Student: A tyrosine with a phenylalanine right beside it stands out at this site on the target, a DUF86 domain-containing protein.

The target's sequence is MRDLKIYFHDILDSINLIEKYISGKKEQDFIDDIQLQDSVIRRLEIIGEAVKHIPESIRNQNLSIPWRQIAGLRDMLIHEYFGIKMSRVWKILIENLSELKNTIICLIVEKNDEDRY

The starting minibinder is SEEERILSDVRAAADRIVEDIAARGGLTREEIYEGALDNLDSYLMLILPTKAEQAKYREAGVQQVRKKIEEVLAR

Tutor: That is the target's Tyr81, which faces the binder's first two helices. All structures and outcomes here are computed predictions, not measurements.

Student: What happens with Asn39Ala and Leu46Gln together?

Tutor: In the binder's second helix, Asn39 hydrogen-bonds to the target's Asp75, while Leu46 fills a hydrophobic patch of target residues Leu73, Met76, Leu77, Ile84 and Ile92. The pair is predicted to be very harmful. No reliable binding arrangement emerges, and either swap could be responsible.

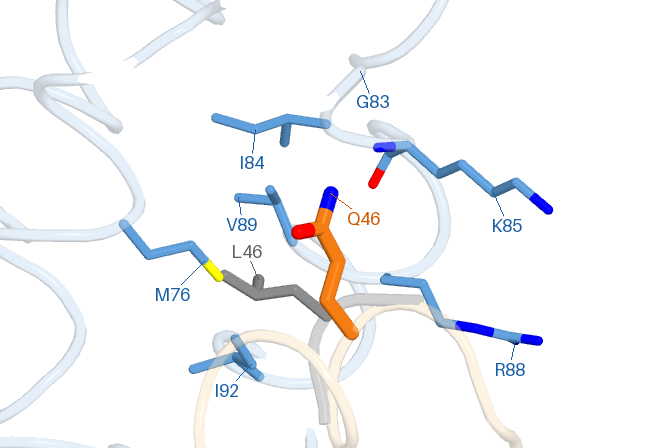
Leu46Gln near the target's Met76, Ile84 and Ile92, with the old side chain gray, the new one orange and target residues blue. The close-ups each come from a single predicted structure, whose polar contacts are dashed; the discussion ignores those that don't recur across predictions.

Student: And Tyr43Gln?

Tutor: Tyr43 lies against the target's Met76, Tyr81 and Ile84 and hydrogen-bonds to the Phe82 backbone. The variant comes out far behind in the prediction. Its placement is uncertain, probably because glutamine cannot replace the ring's broad surface.

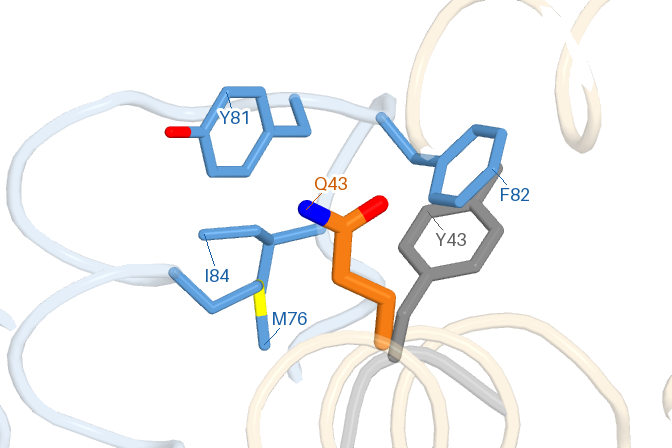
Tyr43Gln with the target's Met76, Tyr81, Phe82 and Ile84.

Student: What about Asp38Trp?

Tutor: Asp38 forms a salt bridge with the target's Arg68. Predicted affinity is about unchanged. Tryptophan rests on the target's Arg59, Arg68 and Ala71, perhaps offsetting lost polar contacts, which include the binder's Glu34 bridge to Arg68.

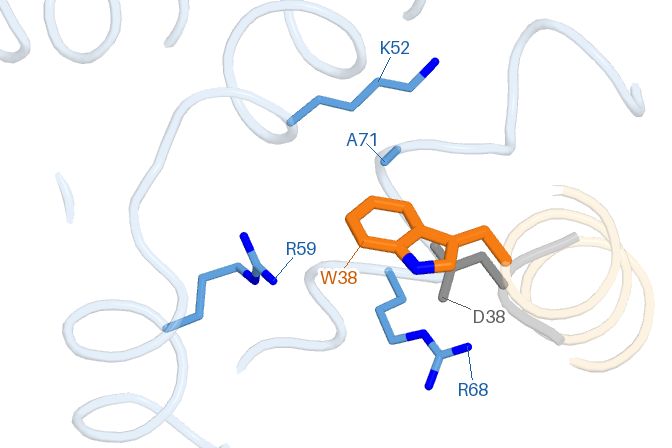
Asp38Trp with the target's Arg59, Arg68 and Ala71.

Student: What does Arg16Ala do?

Tutor: Arg16, in the first helix, leans on the target's Tyr81. The variant is inferior by the score. It has no dependable docking position, suggesting that the long side chain helps seat this helix.

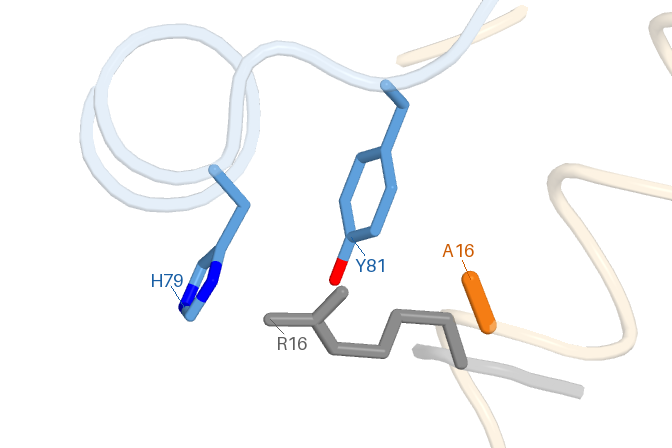
Arg16Ala with the target's His79 and Tyr81.

Student: And Leu46Ile?

Tutor: Leu46 sits in the target's hydrophobic patch around Leu73 and Ile84. This variant is predicted to bind more weakly. The model cannot place it confidently; isoleucine branches nearer the backbone, so shape probably matters as well as greasiness.

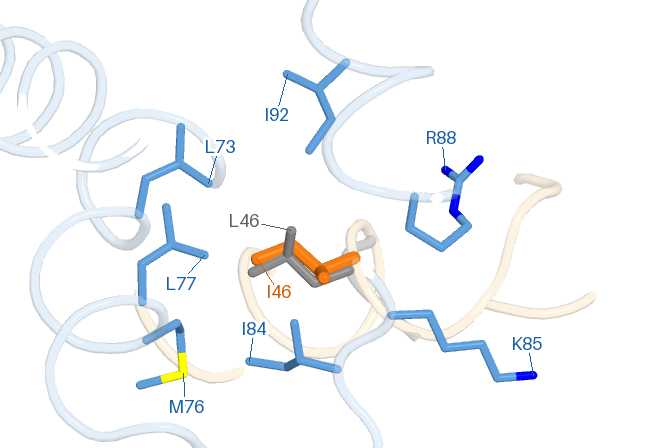
Leu46Ile laid onto the earlier design's pose, with the target's Leu73, Met76, Ile84 and Ile92.

Student: How about Ala13Pro with Leu37Arg?

Tutor: Ala13 touches the target's Tyr81, and Leu37 grazes its Arg68. Together the swaps are predicted to be harmless, with no gain. Arg37 brings like charge near Arg68 and the first helix loses aromatic contacts, but a new bridge from the binder's Arg16 to the target's Glu80 may compensate.

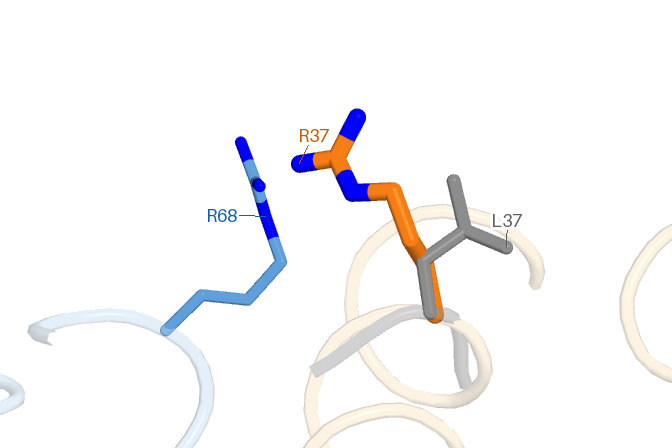
Leu37Arg with the target's Arg68.

Student: What comes of Met45Trp?

Tutor: Met45, in the second helix, touches the target's Gln69 and Ile92, and its backbone hydrogen-bonds to Arg88. Predicted affinity is much higher, and this becomes the running best. Tryptophan keeps those contacts and adds the target's Pro66, Ile70, Leu73 and Asn96, apparently filling space that methionine leaves empty.

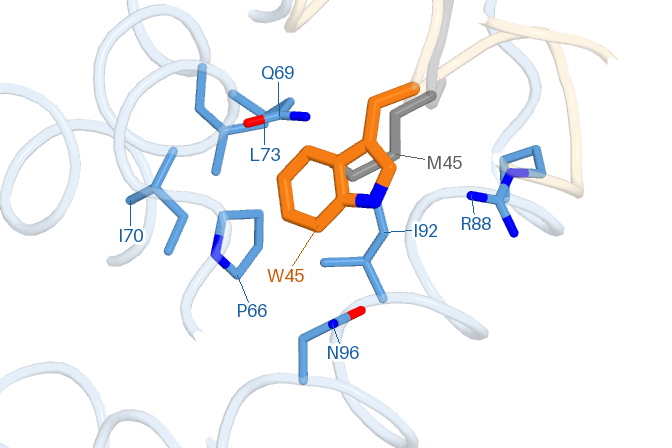
Met45Trp with the target's Pro66, Gln69, Ile70, Leu73, Ile92 and Asn96.

Student: What does Arg16Ala do with Trp45 in place?

Tutor: Here Arg16 contacts the target's Tyr81 and His79, hydrogen-bonding to the latter's backbone. The swap is predicted to be very harmful. Alanine still touches Tyr81, but that bond goes and the binder's Ala13 and Ile17 lose contacts with Tyr81, again suggesting that arginine steadies the helix.

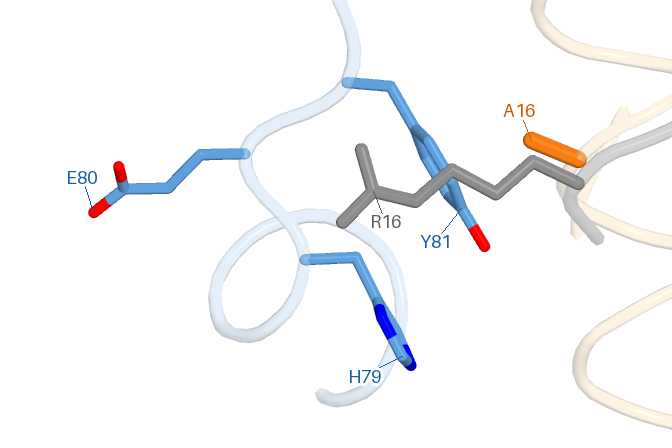
Arg16Ala with the target's His79, Glu80 and Tyr81.

Student: And Ser42Asp?

Tutor: Ser42 nestles against the target's Gly72 and hydrogen-bonds to the backbone of Gln69 and Leu73. The variant comes out behind in the prediction. Aspartate gains a salt bridge to the target's Arg68 but loses both backbone bonds, so this spot seems to suit a small hydroxyl.

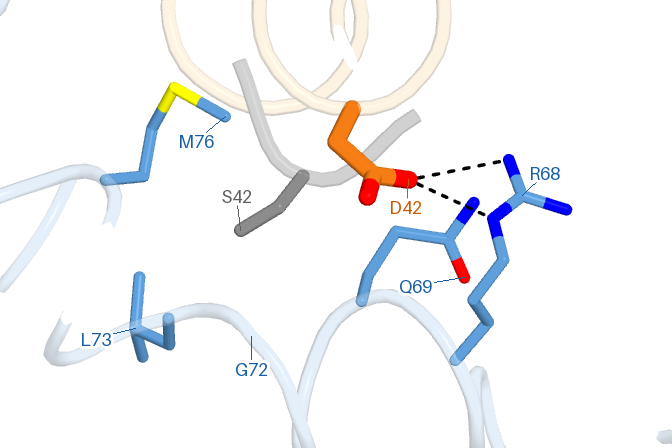
Ser42Asp with the target's Arg68, Gln69, Gly72 and Leu73.

Student: What about Leu46Gln alone?

Tutor: Leu46 still covers the target's hydrophobic patch. Predicted affinity is lower. Glutamine keeps the target's Ile84 and Ile92 but loses Leu73, Met76 and Leu77, as might be expected of a polar amide in oily surroundings.

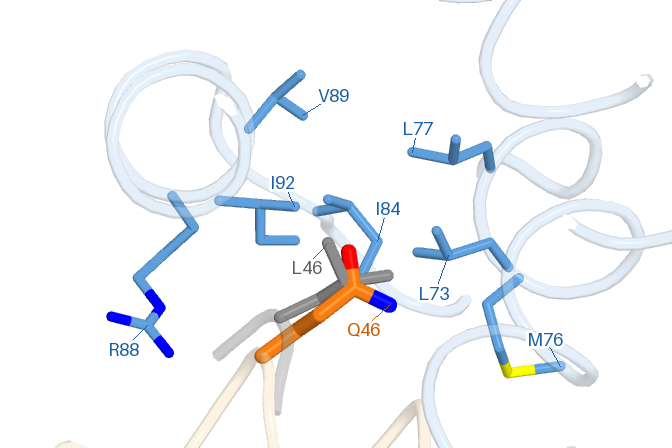
Leu46Gln with the target's Leu73, Met76, Leu77, Ile84 and Ile92.

Student: And Glu34Asn?

Tutor: Glu34 pairs with the target's Arg68. The swap is predicted to be harmless. Asparagine makes no lasting contact, so that bridge looks dispensable, perhaps because the binder's Asp38 and Asp41 also lie near Arg68.

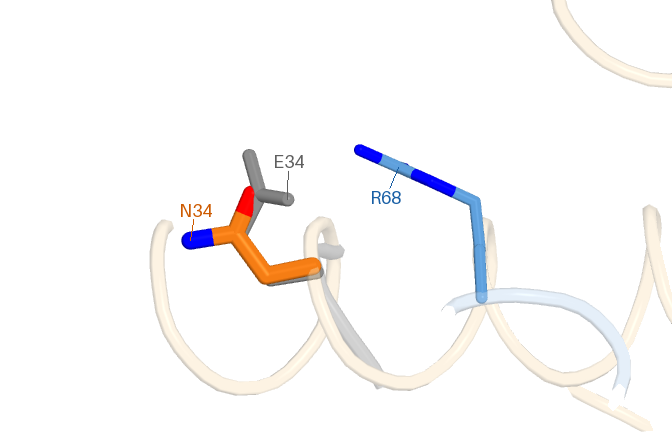
Glu34Asn with the target's Arg68.

Student: How do Arg5His and Ile47Gln fare together?

Tutor: Arg5 brushes the target's Phe82, and Ile47, ending the second helix, lies on the target's Gly83 and Ile84. The variant is superior by the score and becomes the running best. His5 has no stable contact, while Gln47 keeps Ile84 and hydrogen-bonds to the Phe82 backbone. The binder's Ala13, Arg16 and Ile17 now meet Phe82. The new bond may help, but neither swap is tested alone.

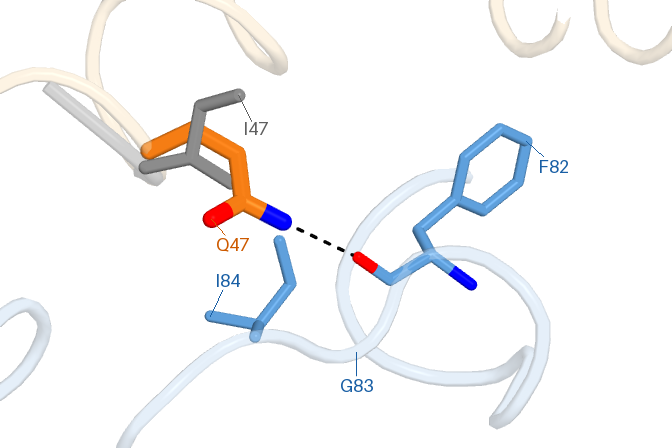
Ile47Gln with the target's Phe82, Gly83 and Ile84.

Student: What about Ala13Ile with Leu46Tyr?

Tutor: Ala13 now touches the target's Phe82, and Leu46 its Leu73, Met76, Ile84 and Ile92. The variant is predicted to bind far more weakly. No trustworthy complex results; both replacements are bulkier, and either might crowd the interface.

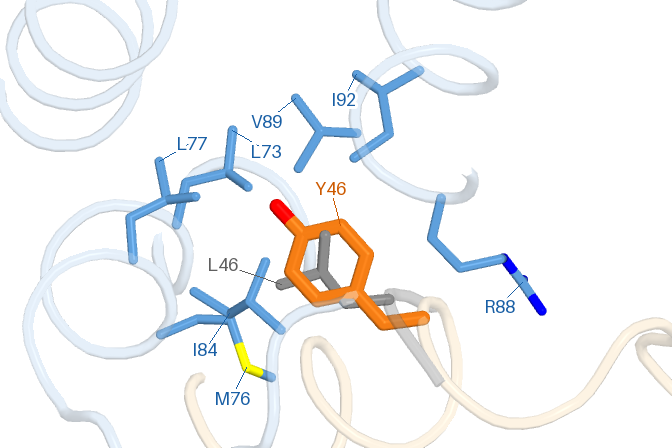
Leu46Tyr with the target's Leu73, Met76, Ile84 and Ile92.

Student: And Asp20Glu?

Tutor: Asp20, in the first helix, only skims the target's His79. The variant comes out level in the prediction. Glutamate stays just as marginal, so the extra length seems to find nothing useful.

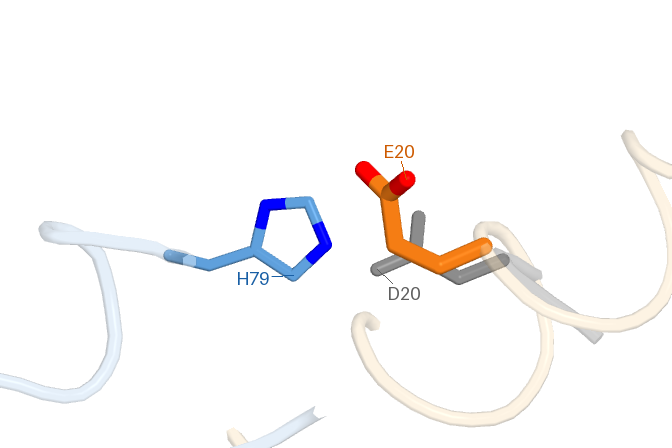
Asp20Glu with the target's His79.

Student: What does Leu46Phe do?

Tutor: Leu46 lies among the target's Leu73, Met76, Ile84 and Ile92. This variant is inferior by the score. The ring adds the target's Leu77 and Val89, though the binder's Gln47 loses Ile84. The contacts don't clearly explain the drop; a rigid ring may simply fit less comfortably.

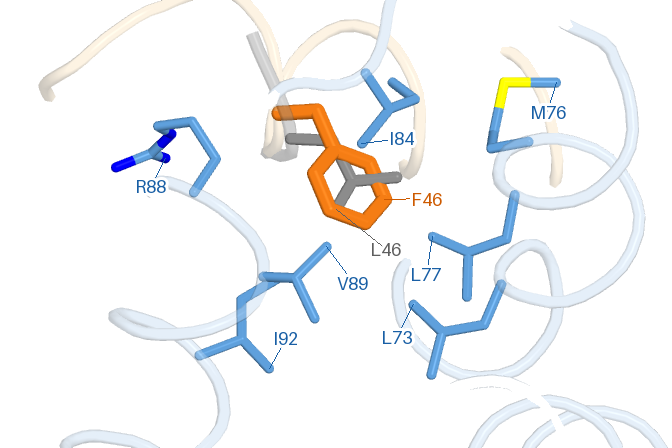
Leu46Phe with the target's Leu73, Leu77, Ile84, Val89 and Ile92.

Student: And Ser42Thr?

Tutor: Ser42 bonds to the target's backbone at Gln69 and Leu73. The swap is predicted to be very harmful. Threonine bonds to Gln69 and Gly72 instead and presses on Leu73 and Met76, while the binder's Leu37, Asp38 and Tyr43 each lose a contact. The extra methyl probably wedges the helices apart.

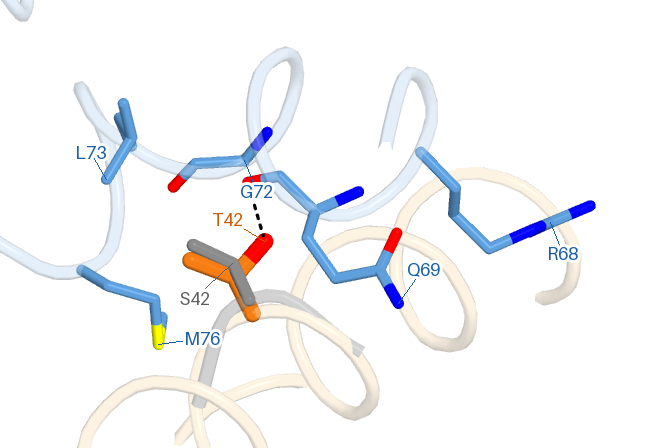
Ser42Thr with the target's Gln69, Gly72, Leu73 and Met76.

Student: How about Pro49Asp?

Tutor: Pro49, in the loop after the second helix, grazes the target's Lys91. The swap is predicted to be helpful and joins the running best. Aspartate makes only glancing contact with the target's Arg88, but the binder's Gln47 gains a backbone hydrogen bond to the target's Lys85. A freer loop or a negative charge near these basic residues could be the reason.

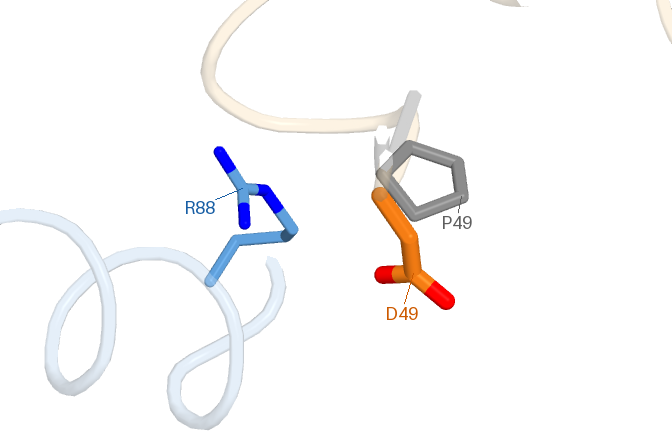
Pro49Asp with the target's Arg88.

Student: And Leu46Glu?

Tutor: Leu46 now contacts the target's Leu73, Leu77, Ile84 and Ile92. Predicted affinity is far lower. The binder finds no convincing position, probably because burying a charge among these side chains is costly.

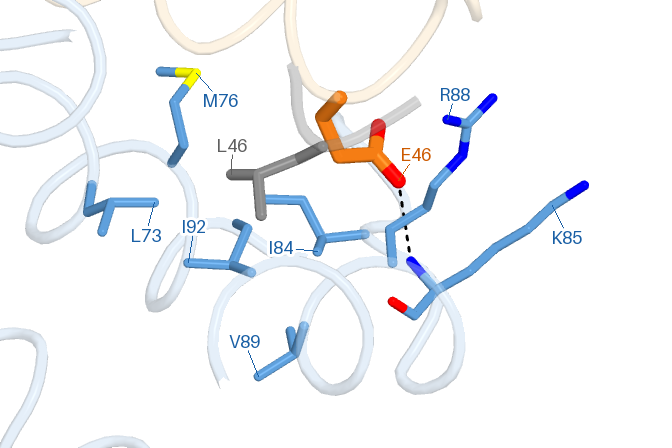
Leu46Glu with the target's Leu73, Met76, Ile84 and Ile92.

Student: Which design is best overall?

Tutor: The one carrying Arg5His, Met45Trp, Ile47Gln and Pro49Asp. It comes out far ahead of the start in the prediction, with a confidently modelled interface.

Its sequence is SEEEHILSDVRAAADRIVEDIAARGGLTREEIYEGALDNLDSYLWLQLDTKAEQAKYREAGVQQVRKKIEEVLAR

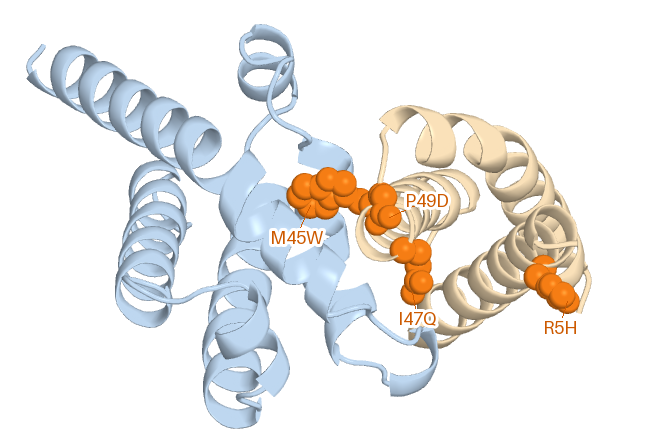
The final complex, with the target pale blue, the binder pale orange and side chains that differ from the start as orange spheres.

Student: So what does this target want from a binder?

Tutor: The predictions favor an interface built on the binder's second helix: tryptophan at 45 reaching between the target's Pro66 and Ile92, leucine at 46 in the hydrophobic patch, Tyr43 against the target's Met76 and Phe82, and serine at 42 close to the target's backbone. In the first helix, they favor keeping Arg16 by the target's Tyr81. Gln47, supported only together with His5, and Asp49 suit the edge near the target's Phe82 to Arg88, while binder positions 20, 34 and 38 tolerate the swaps tried. They argue against shortening Arg16, trading the ring at 43 for glutamine, enlarging Ser42, or giving position 46 a polar, charged, aromatic or beta-branched side chain.